# Editing a nanobody against D-beta-hydroxybutyrate dehydrogenase

The target is D-beta-hydroxybutyrate dehydrogenase from Pseudomonadota.

Target sequence: MYKRQKSAYVAAKHALLGLSKVLAKEGAAHNVRSHVVCPGFVRTPLVDKQIPEQAKELGISEEDVVKKVMLGGTVDGVFTTVEDVAETVRFLASFPSAALTGQSFVVSHGWFMQ

Starting nanobody, numbered sequentially rather than by an antibody scheme: QVQLQESGGGLVQAGGSLRLSCAVSGISVSNLIMYWYRQAPGKQRELVAIIFFDGSENYADSAKGRFTISRDNTKNTVYLQMDNLKPEDTAVYYCNALRGFDQYWGQGTQVTVSS

This is the structural model for those sequences.
């Protein structure tokens, strides 16, 4: 048994997935759809603060933190933007039928492929 | 269900060598950044080595020239080859994987270097 970073974040993420599925199932009779959107690495002030901290900890340049640590798993080396997430939400909210409900969508430039 | 299991630790005389292994299950190592850390008694955990997605490597100053990180995608395993070991290398060695915001840690393997 390994010691994992335990966090309320992981527990909350699982709870959100479960809640969304219940909402999709219960909401169907009321023409309500529910989804979860899972952004990838989004450039935020918190991420900006982490760049110099990780560079110091890892003994590498700030450019290499961004290229190799933060974006290295993406297929194209690009941060997910708030606009990417907003467009995904708009697409899901405006989808013209009930066929799409109860799903999770990863918006990550290919970082988290299933 | 990503799991990391270290092995290969033990007792070795100063100047000797050990190879640590970190077997990864639940994900391909090619999709992870893999780290080796160590923690000596009473000290904070410290970085030893990194292998990035593209296979490039980085080392702490204490490890440069003596330790080598490597990855075998067919065995889904990361290694730390430790040569010319010194008593100050005595520690529990941990492998660590990063996938997005998720970190995964192994249980650690004890390395003891006698003088």
């Amino acid at each position: 048994m390994y010691k994992r970073q335990k966090s309320a974040y992981v527990a909350a993420k699982h709870a959100l997935l479960g809640l969304s599925k219940v909402l999709a199932k219960e909401g169907a009779a009321h023409n309500v759809r529910s989804h979860v959107v899972c952004p990838g690495f989004v450039r935020t002030p918190l991420v900006d603060k982490q760049i110099p901290e990780q560079a110091k900890e890892l003994g590498i340049s700030e450019e290499d933190v961004v290229k190799k640590v933060m974006l290295g798993g993406t297929v194209d080396g690009v941060f997910t933007t708030v606009e990417d997430v907003a467009e995904t939400v708009r697409f899901l909210a405006s989808f013209p039928s009930a066929a799409l409900t109860g799903q999770s969508f990863v918006v990550s430039h290919g970082w988290f492929m299933q | 269900q990503v799991q990391l299991q270290e092995s290969g630790g033990g007792l070795v005389q100063a100047g000797g060598s050990l190879r640590l292994s970190c077997a990864v299950s639940g994900i391909s190592v090619s999709n992870l950044i893999m780290y080796w850390y160590r923690q000596a008694p009473g000290k904070q955990r410290e970085l030893v080595a990194i292998i990035f997605f593209d296979g490039s490597e980085n080392y702490a100053d204490s490890a440069k020239g003596r330790f080598t990180i490597s990855r075998d995608n067919t065995k889904n395993t990361v290694y730390l080859q430790m040569d010319n070991l010194k008593p100050e290398d005595t520690a529990v060695y941990y492998c660590n994987a990063l996938r997005g915001f998720d970190q995964y840690w192994g249980q650690g393997t004890q390395v003891t270097v006698s003088s």

All structures and binding outcomes here are computed predictions, and none has been measured.

## Candidate 1

G100D, in CDR3, scores level with the starting sequence. The glycine only brushes target F41 and W111, whereas aspartate forms a salt bridge with target K13. The cost of stripping water from both charges may cancel their attraction. The starting nanobody remains the parent sequence.

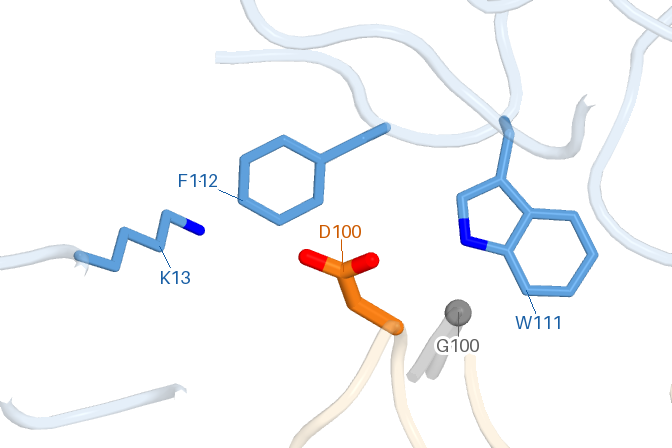
G100D beside target K13, W111 and F112, with the old residue in gray, the new side chain in orange and target residues in blue. Dashes in these pictures mark polar contacts in a single prediction; the text goes by what most predictions agree on, which may be fewer bonds.

## Candidate 2

F52M+F53W+N58Y+Q103E is predicted to impair binding severely and is discarded. In the parent sequence, F52 rests against target I60, K68 and V69, F53 covers target G72 and G73, and N58 hydrogen-bonds to the backbone of target L58. Binder Q103 merely grazes target R4. The edited nanobody cannot be placed reliably, so no single edit can be blamed.

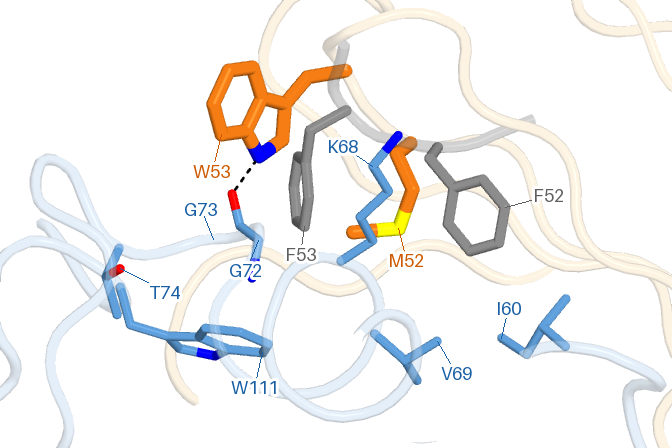
F53W and F52M with target I60, K68, V69, G72 and G73.

## Candidate 3

F52Y is expected to hurt and is dropped. Phenylalanine lies against target I60, K68 and V69, but tyrosine leaves the binding orientation uncertain. The only addition is a hydroxyl, which suggests that this largely nonpolar site accommodates a polar ring tip poorly.

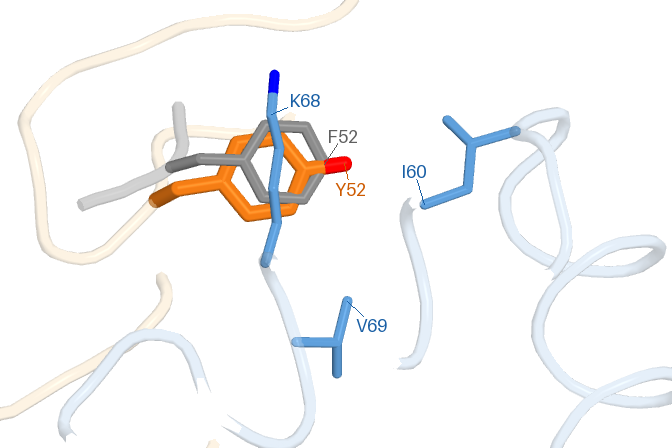
F52Y with target I60, K68 and V69.

## Candidate 4

Y35L, in CDR1, is predicted to improve binding and joins the parent sequence. Tyrosine presses against target L58, while the smaller leucine hardly reaches it, and the nanobody shifts. The gain comes with less local contact, so removing bulk may let other parts of the interface settle better.

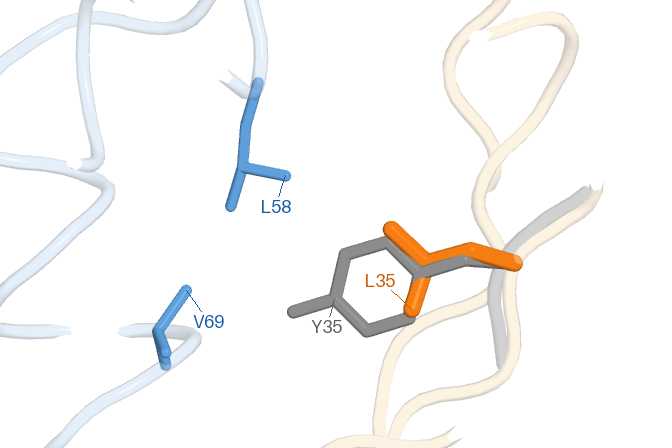
Y35L near target L58 and V69.

## Candidate 5

F53M+G100P+Q103K leaves predicted binding about the same and is not kept. Binder M53 retains target G72 and G73 but loses W111, proline settles against target F41 and W111, and position 103 trades target Y2 for a salt bridge with target E57. As the nanobody moves, its N58 gains target I60 while its F101 loses target F41, V47 and Q50. Gains and losses appear to balance.

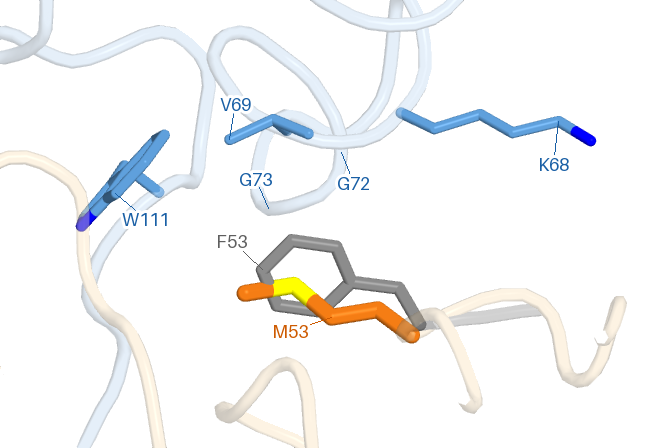
F53M with target G72, G73 and W111.

## Candidate 6

With I50W+S56I+G100R, the modelled interface deteriorates sharply, and the parent sequence stands. The edits enlarge the side chain facing target L58, remove the hydroxyl bonded to target K68, and replace a glycine near target F41 and W111 with a long cation. Crowding is plausible, but there is no dependable complex in which to check it.

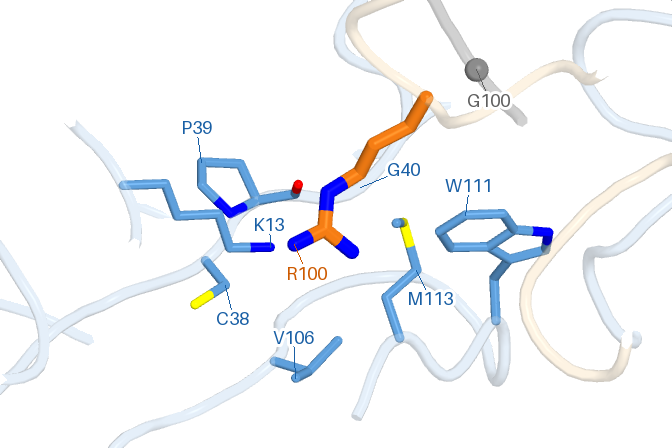
G100R with target K13, W111 and M113.

## Candidate 7

N31R+I33V+F53M+F101L is predicted to bind more tightly and becomes the parent sequence. Binder position 31, previously without a stable partner, now hydrogen-bonds to the backbone of target W111. Valine keeps target V69, and methionine keeps target G72 and G73 while releasing W111. Leucine holds target F41 and Q50 and exchanges V47 for L46. The nanobody also shifts, bringing its F52 and L98 more firmly against target V69. Arginine's reach may help, but no edit is tested alone.

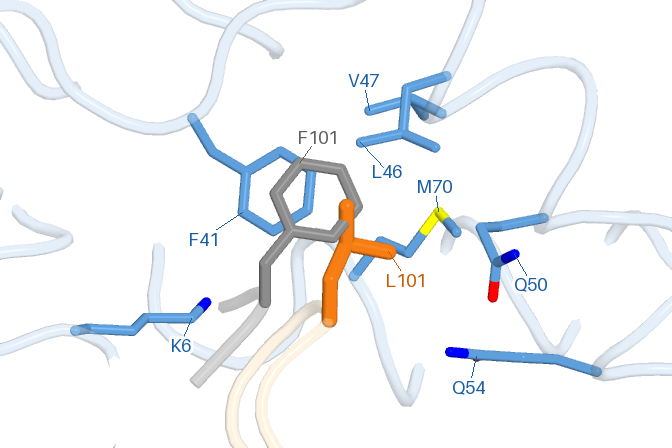
F101L among target F41, L46, V47, Q50 and M70.

## Candidate 8

S30G+E57I+N58K scores on a par with the parent sequence and is set aside. Binder positions 30 and 57 have no lasting target contact before or after. Lysine lies along target G59 and I60, which asparagine only skims. Elsewhere, binder G100 gains a backbone hydrogen bond to target Q54 and binder L101 adds target V47 and M70, while binder F52 loses target V69.

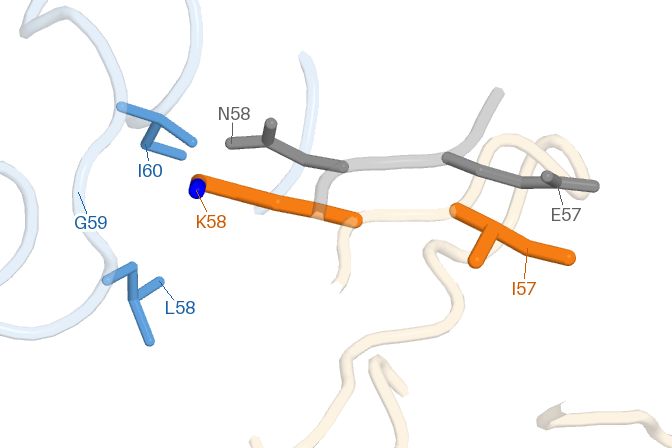
N58K and E57I near target L58, G59 and I60.

## Candidate 9

Q103K makes no appreciable difference to predicted binding and is not retained. Glutamine has no persistent partner, while lysine forms a salt bridge with target E57. As in candidate 1, a new charge pair brings no clear benefit, perhaps because water competes for it.

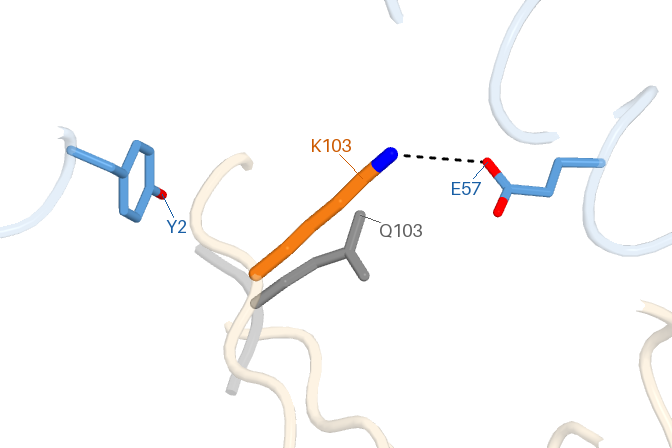
Q103K with target Y2 and E57.

## Candidate 10

S56T is expected neither to help nor to hurt, so serine stays. Both side chains have a hydroxyl, and both hydrogen-bond to target K68. The gains at binder G100 and L101 and the loss at binder F52 seen in candidate 8 recur, again without net effect.

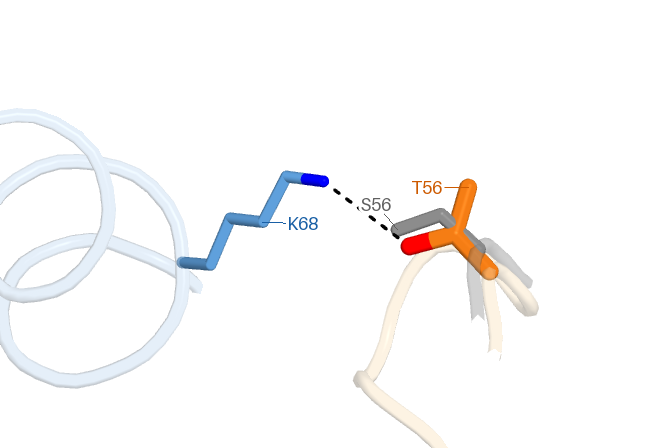
S56T beside target K68.

## Candidate 11

L35Y+F52W+N58K+G100P scores far below the parent sequence and is rejected. It reverses the favorable edit of candidate 4, enlarges the ring facing target I60, K68 and V69, and stiffens CDR3 near target F41 and M70. No trustworthy binding arrangement emerges. N58K is tolerated in candidate 8, making the other edits likelier causes.

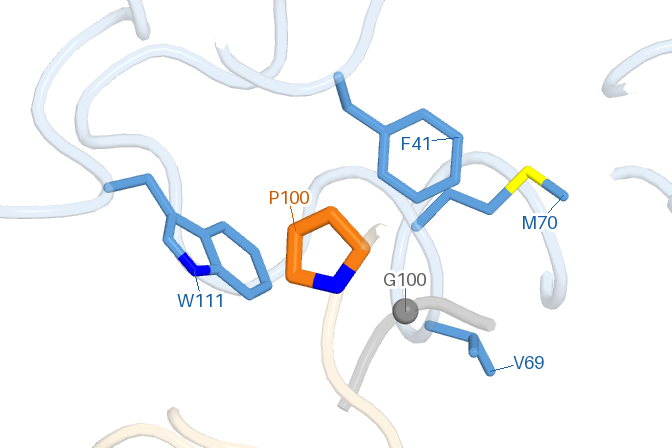
G100P with target F41, V69, M70 and W111.

## Candidate 12

With G100A, predicted binding holds steady, and glycine is retained. Alanine turns glancing contacts into packing against target F41 and a backbone hydrogen bond to target Q54. There seems to be room for a methyl group, but little reward for it.

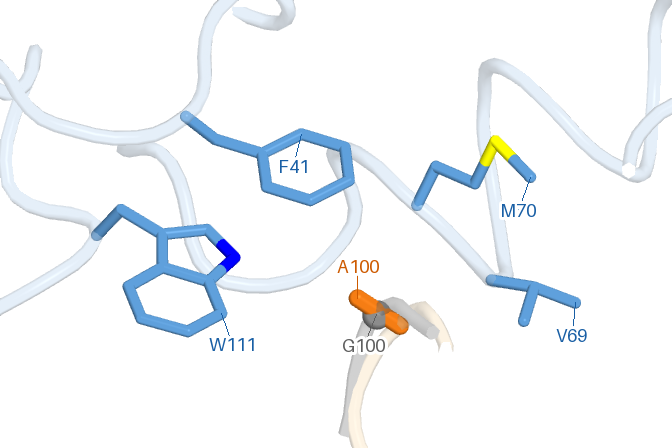
G100A with target F41, V69, M70 and W111.

## Candidate 13

With L32Y+E57I+N58K, the modelled interface improves, and these edits enter the parent sequence. Binder positions 32 and 57 still lack stable target contacts, and lysine again lies along target G59 and I60. The backbone of binder G100 now hydrogen-bonds to target Q54 and the backbone of target V69. Binder L101 gains target V47, while binder F52 loses target V69.

Candidate 8 shares E57I+N58K without improving, which points to adding L32Y or leaving out S30G. Any such effect is probably indirect, perhaps through the shape of CDR1.

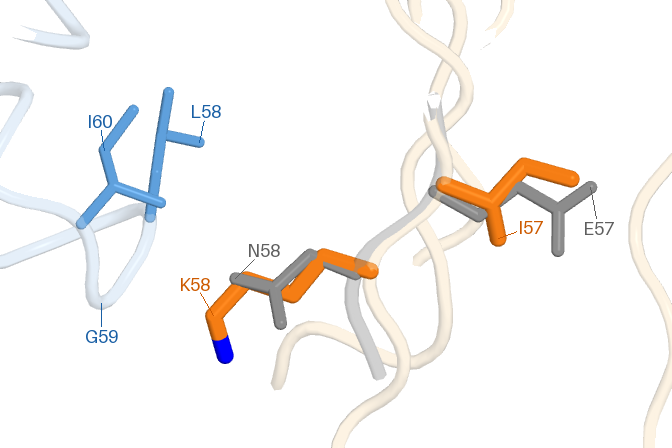
N58K and E57I alongside target L58, G59 and I60.

## Candidate 14

S56H scores about even with the parent sequence and is not adopted. Histidine gives up serine's hydrogen bond and only grazes target K68, suggesting that this bond contributes little.

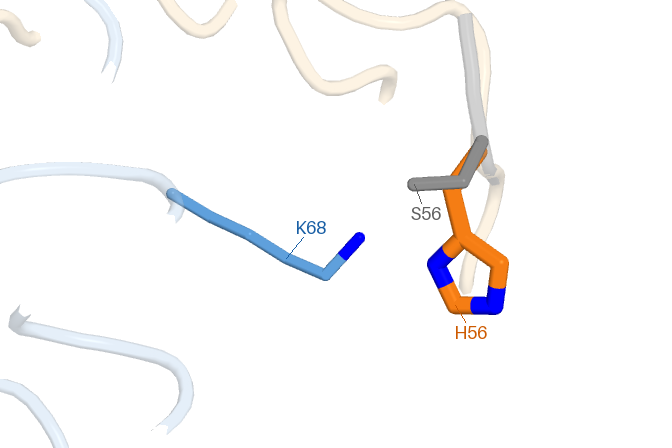
S56H beside target K68.

## Candidate 15

D54L+S56A+L98M+Y104D is predicted to bind more weakly and is dropped. Binder positions 54 and 56 both lose touch with target K68. Methionine keeps target V69 but swaps target Q54 for L58, and the new aspartate pairs with target K3. Removing polar groups around that K68, or disturbing CDR3 packing, could outweigh the salt bridge.

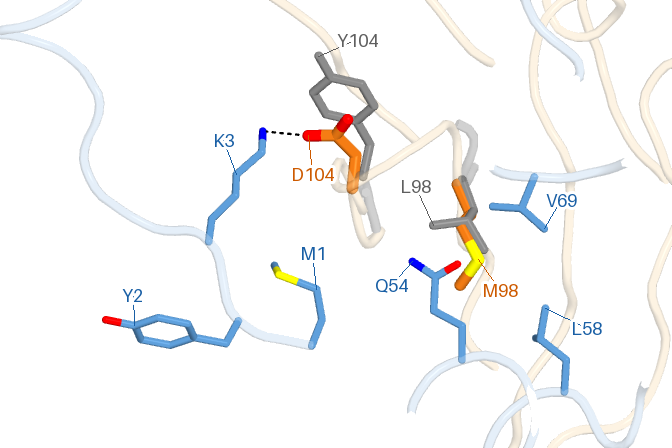
L98M and Y104D with target K3, Q54, L58 and V69.

## Candidate 16

R31H+G100P+Q103K is expected to hurt, leaving the parent sequence in place. Histidine loses arginine's hydrogen bonds to the backbone of target G73, G110 and W111. Proline, which has no backbone NH, contacts target F41, V69 and M70 but forfeits glycine's hydrogen bonds. Lysine only brushes target R4. Binder L101 also loses target F41 and L46, and binder Y37 loses its packing with target E57. The missing backbone bonds are a plausible cause.

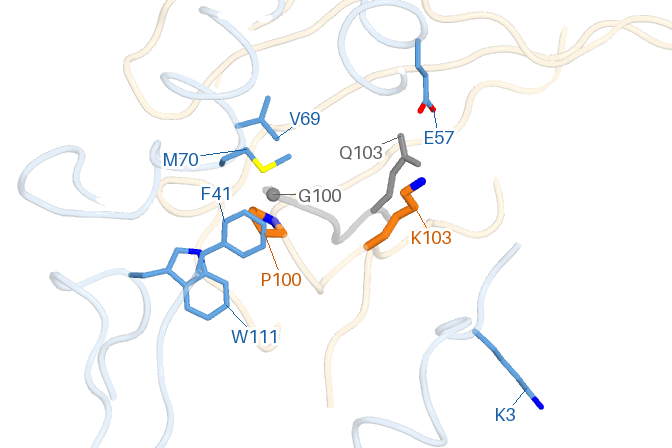
G100P and Q103K with target F41, E57, V69 and M70.

## Candidate 17

I50R+F52L+G100T+L101T is predicted to impair binding and is not carried forward. Arginine adds a hydrogen bond to the backbone of target L58, and binder T100 preserves glycine's bonds while adding packing. However, binder L52 loses target K68, and binder T101 loses target F41 and M70. The nanobody shifts, gaining a salt bridge from its D54 to target K68 but shedding contacts at its R31, L47 and M53. The polar gains may not repay the lost nonpolar packing.

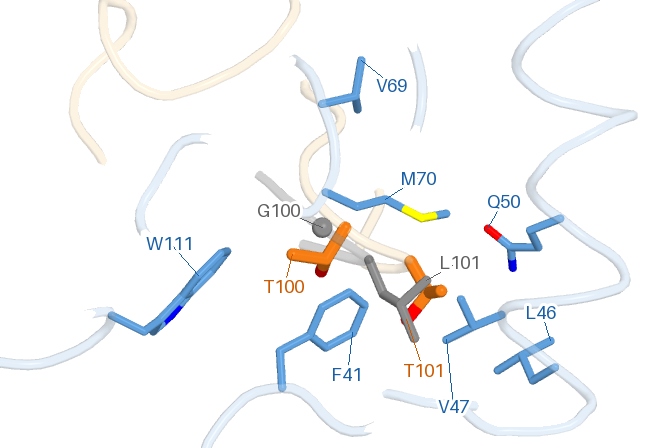
L101T and G100T among target F41, L46, V47, Q50 and M70.

## Candidate 18

L35K+F52P+R99S scores below the parent sequence and is discarded. Lysine lies more closely against target L58, but proline loses target I60. Serine lacks arginine's packing against target W111 and its hydrogen bonds to the backbone of target G73 and W111, and binder R31 loses its bond to target G110. Either shortened side chain could explain the decline, as could the new charge beside a leucine.

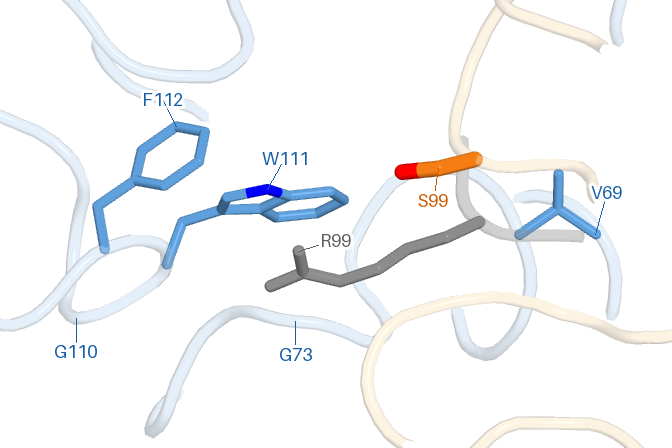
R99S with target V69, G73, G110 and W111.

## Candidate 19

S56M leaves predicted binding essentially unchanged and is not kept. Methionine replaces the hydrogen bond to target K68 with packing, while binder D54 forms a salt bridge with that lysine and binder Y104 hydrogen-bonds to target K6. Binder position 56 again appears permissive.

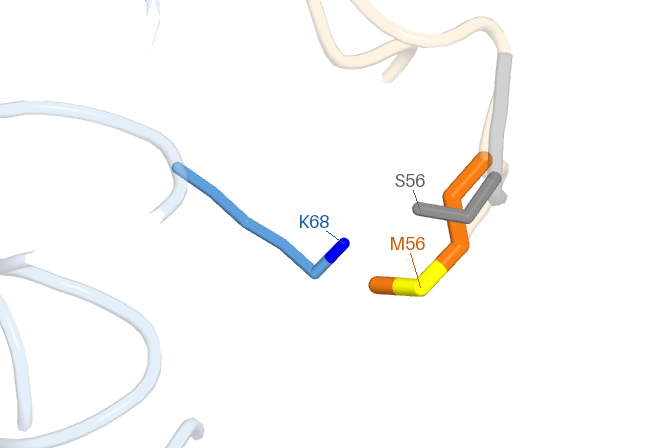
S56M beside target K68.

## What the predictions favor

Candidate 13 is the best design overall, carrying N31R+L32Y+I33V+Y35L+F53M+E57I+N58K+F101L. It scores far above the starting nanobody, and its interface is modelled with moderate confidence.

Final sequence: QVQLQESGGGLVQAGGSLRLSCAVSGISVSRYVMLWYRQAPGKQRELVAIIFMDGSIKYADSAKGRFTISRDNTKNTVYLQMDNLKPEDTAVYYCNALRGLDQYWGQGTQVTVSS

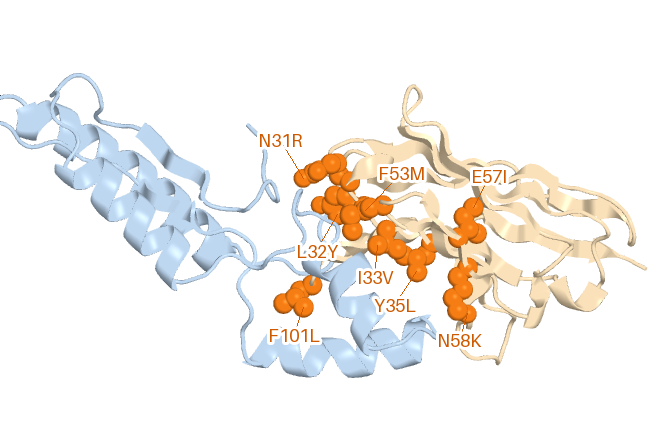
The final complex, with the target in pale blue, the binder in pale orange and side chains that differ from the start as orange spheres.

The predictions favor nonpolar side chains over the target's hydrophobic helical surfaces. Binder L101 sits among target F41, L46, V47, Q50 and M70, and binder F52 meets target I60 and K68. Binder V33 and L98 cover target V69, while binder L47 and I50 cover target L58, near which leucine is preferred to tyrosine at binder position 35.

They also favor hydrogen bonds to the target's backbone. Long donors at binder R31 and R99 reach the loops around target G73 and W111, and binder G100 pairs with the backbone of target V69. Framework Y37 and R45 add polar contacts with target E57, though neither is varied.

The changes to avoid are tyrosine at binder position 52 and, less certainly because they come in combinations, other replacements of F52, shorter residues at 31 or 99, a polar residue at 101, and proline at 100 once its backbone bonds have formed. Binder position 56 accepts varied side chains, and an added salt bridge alone offers no predicted gain.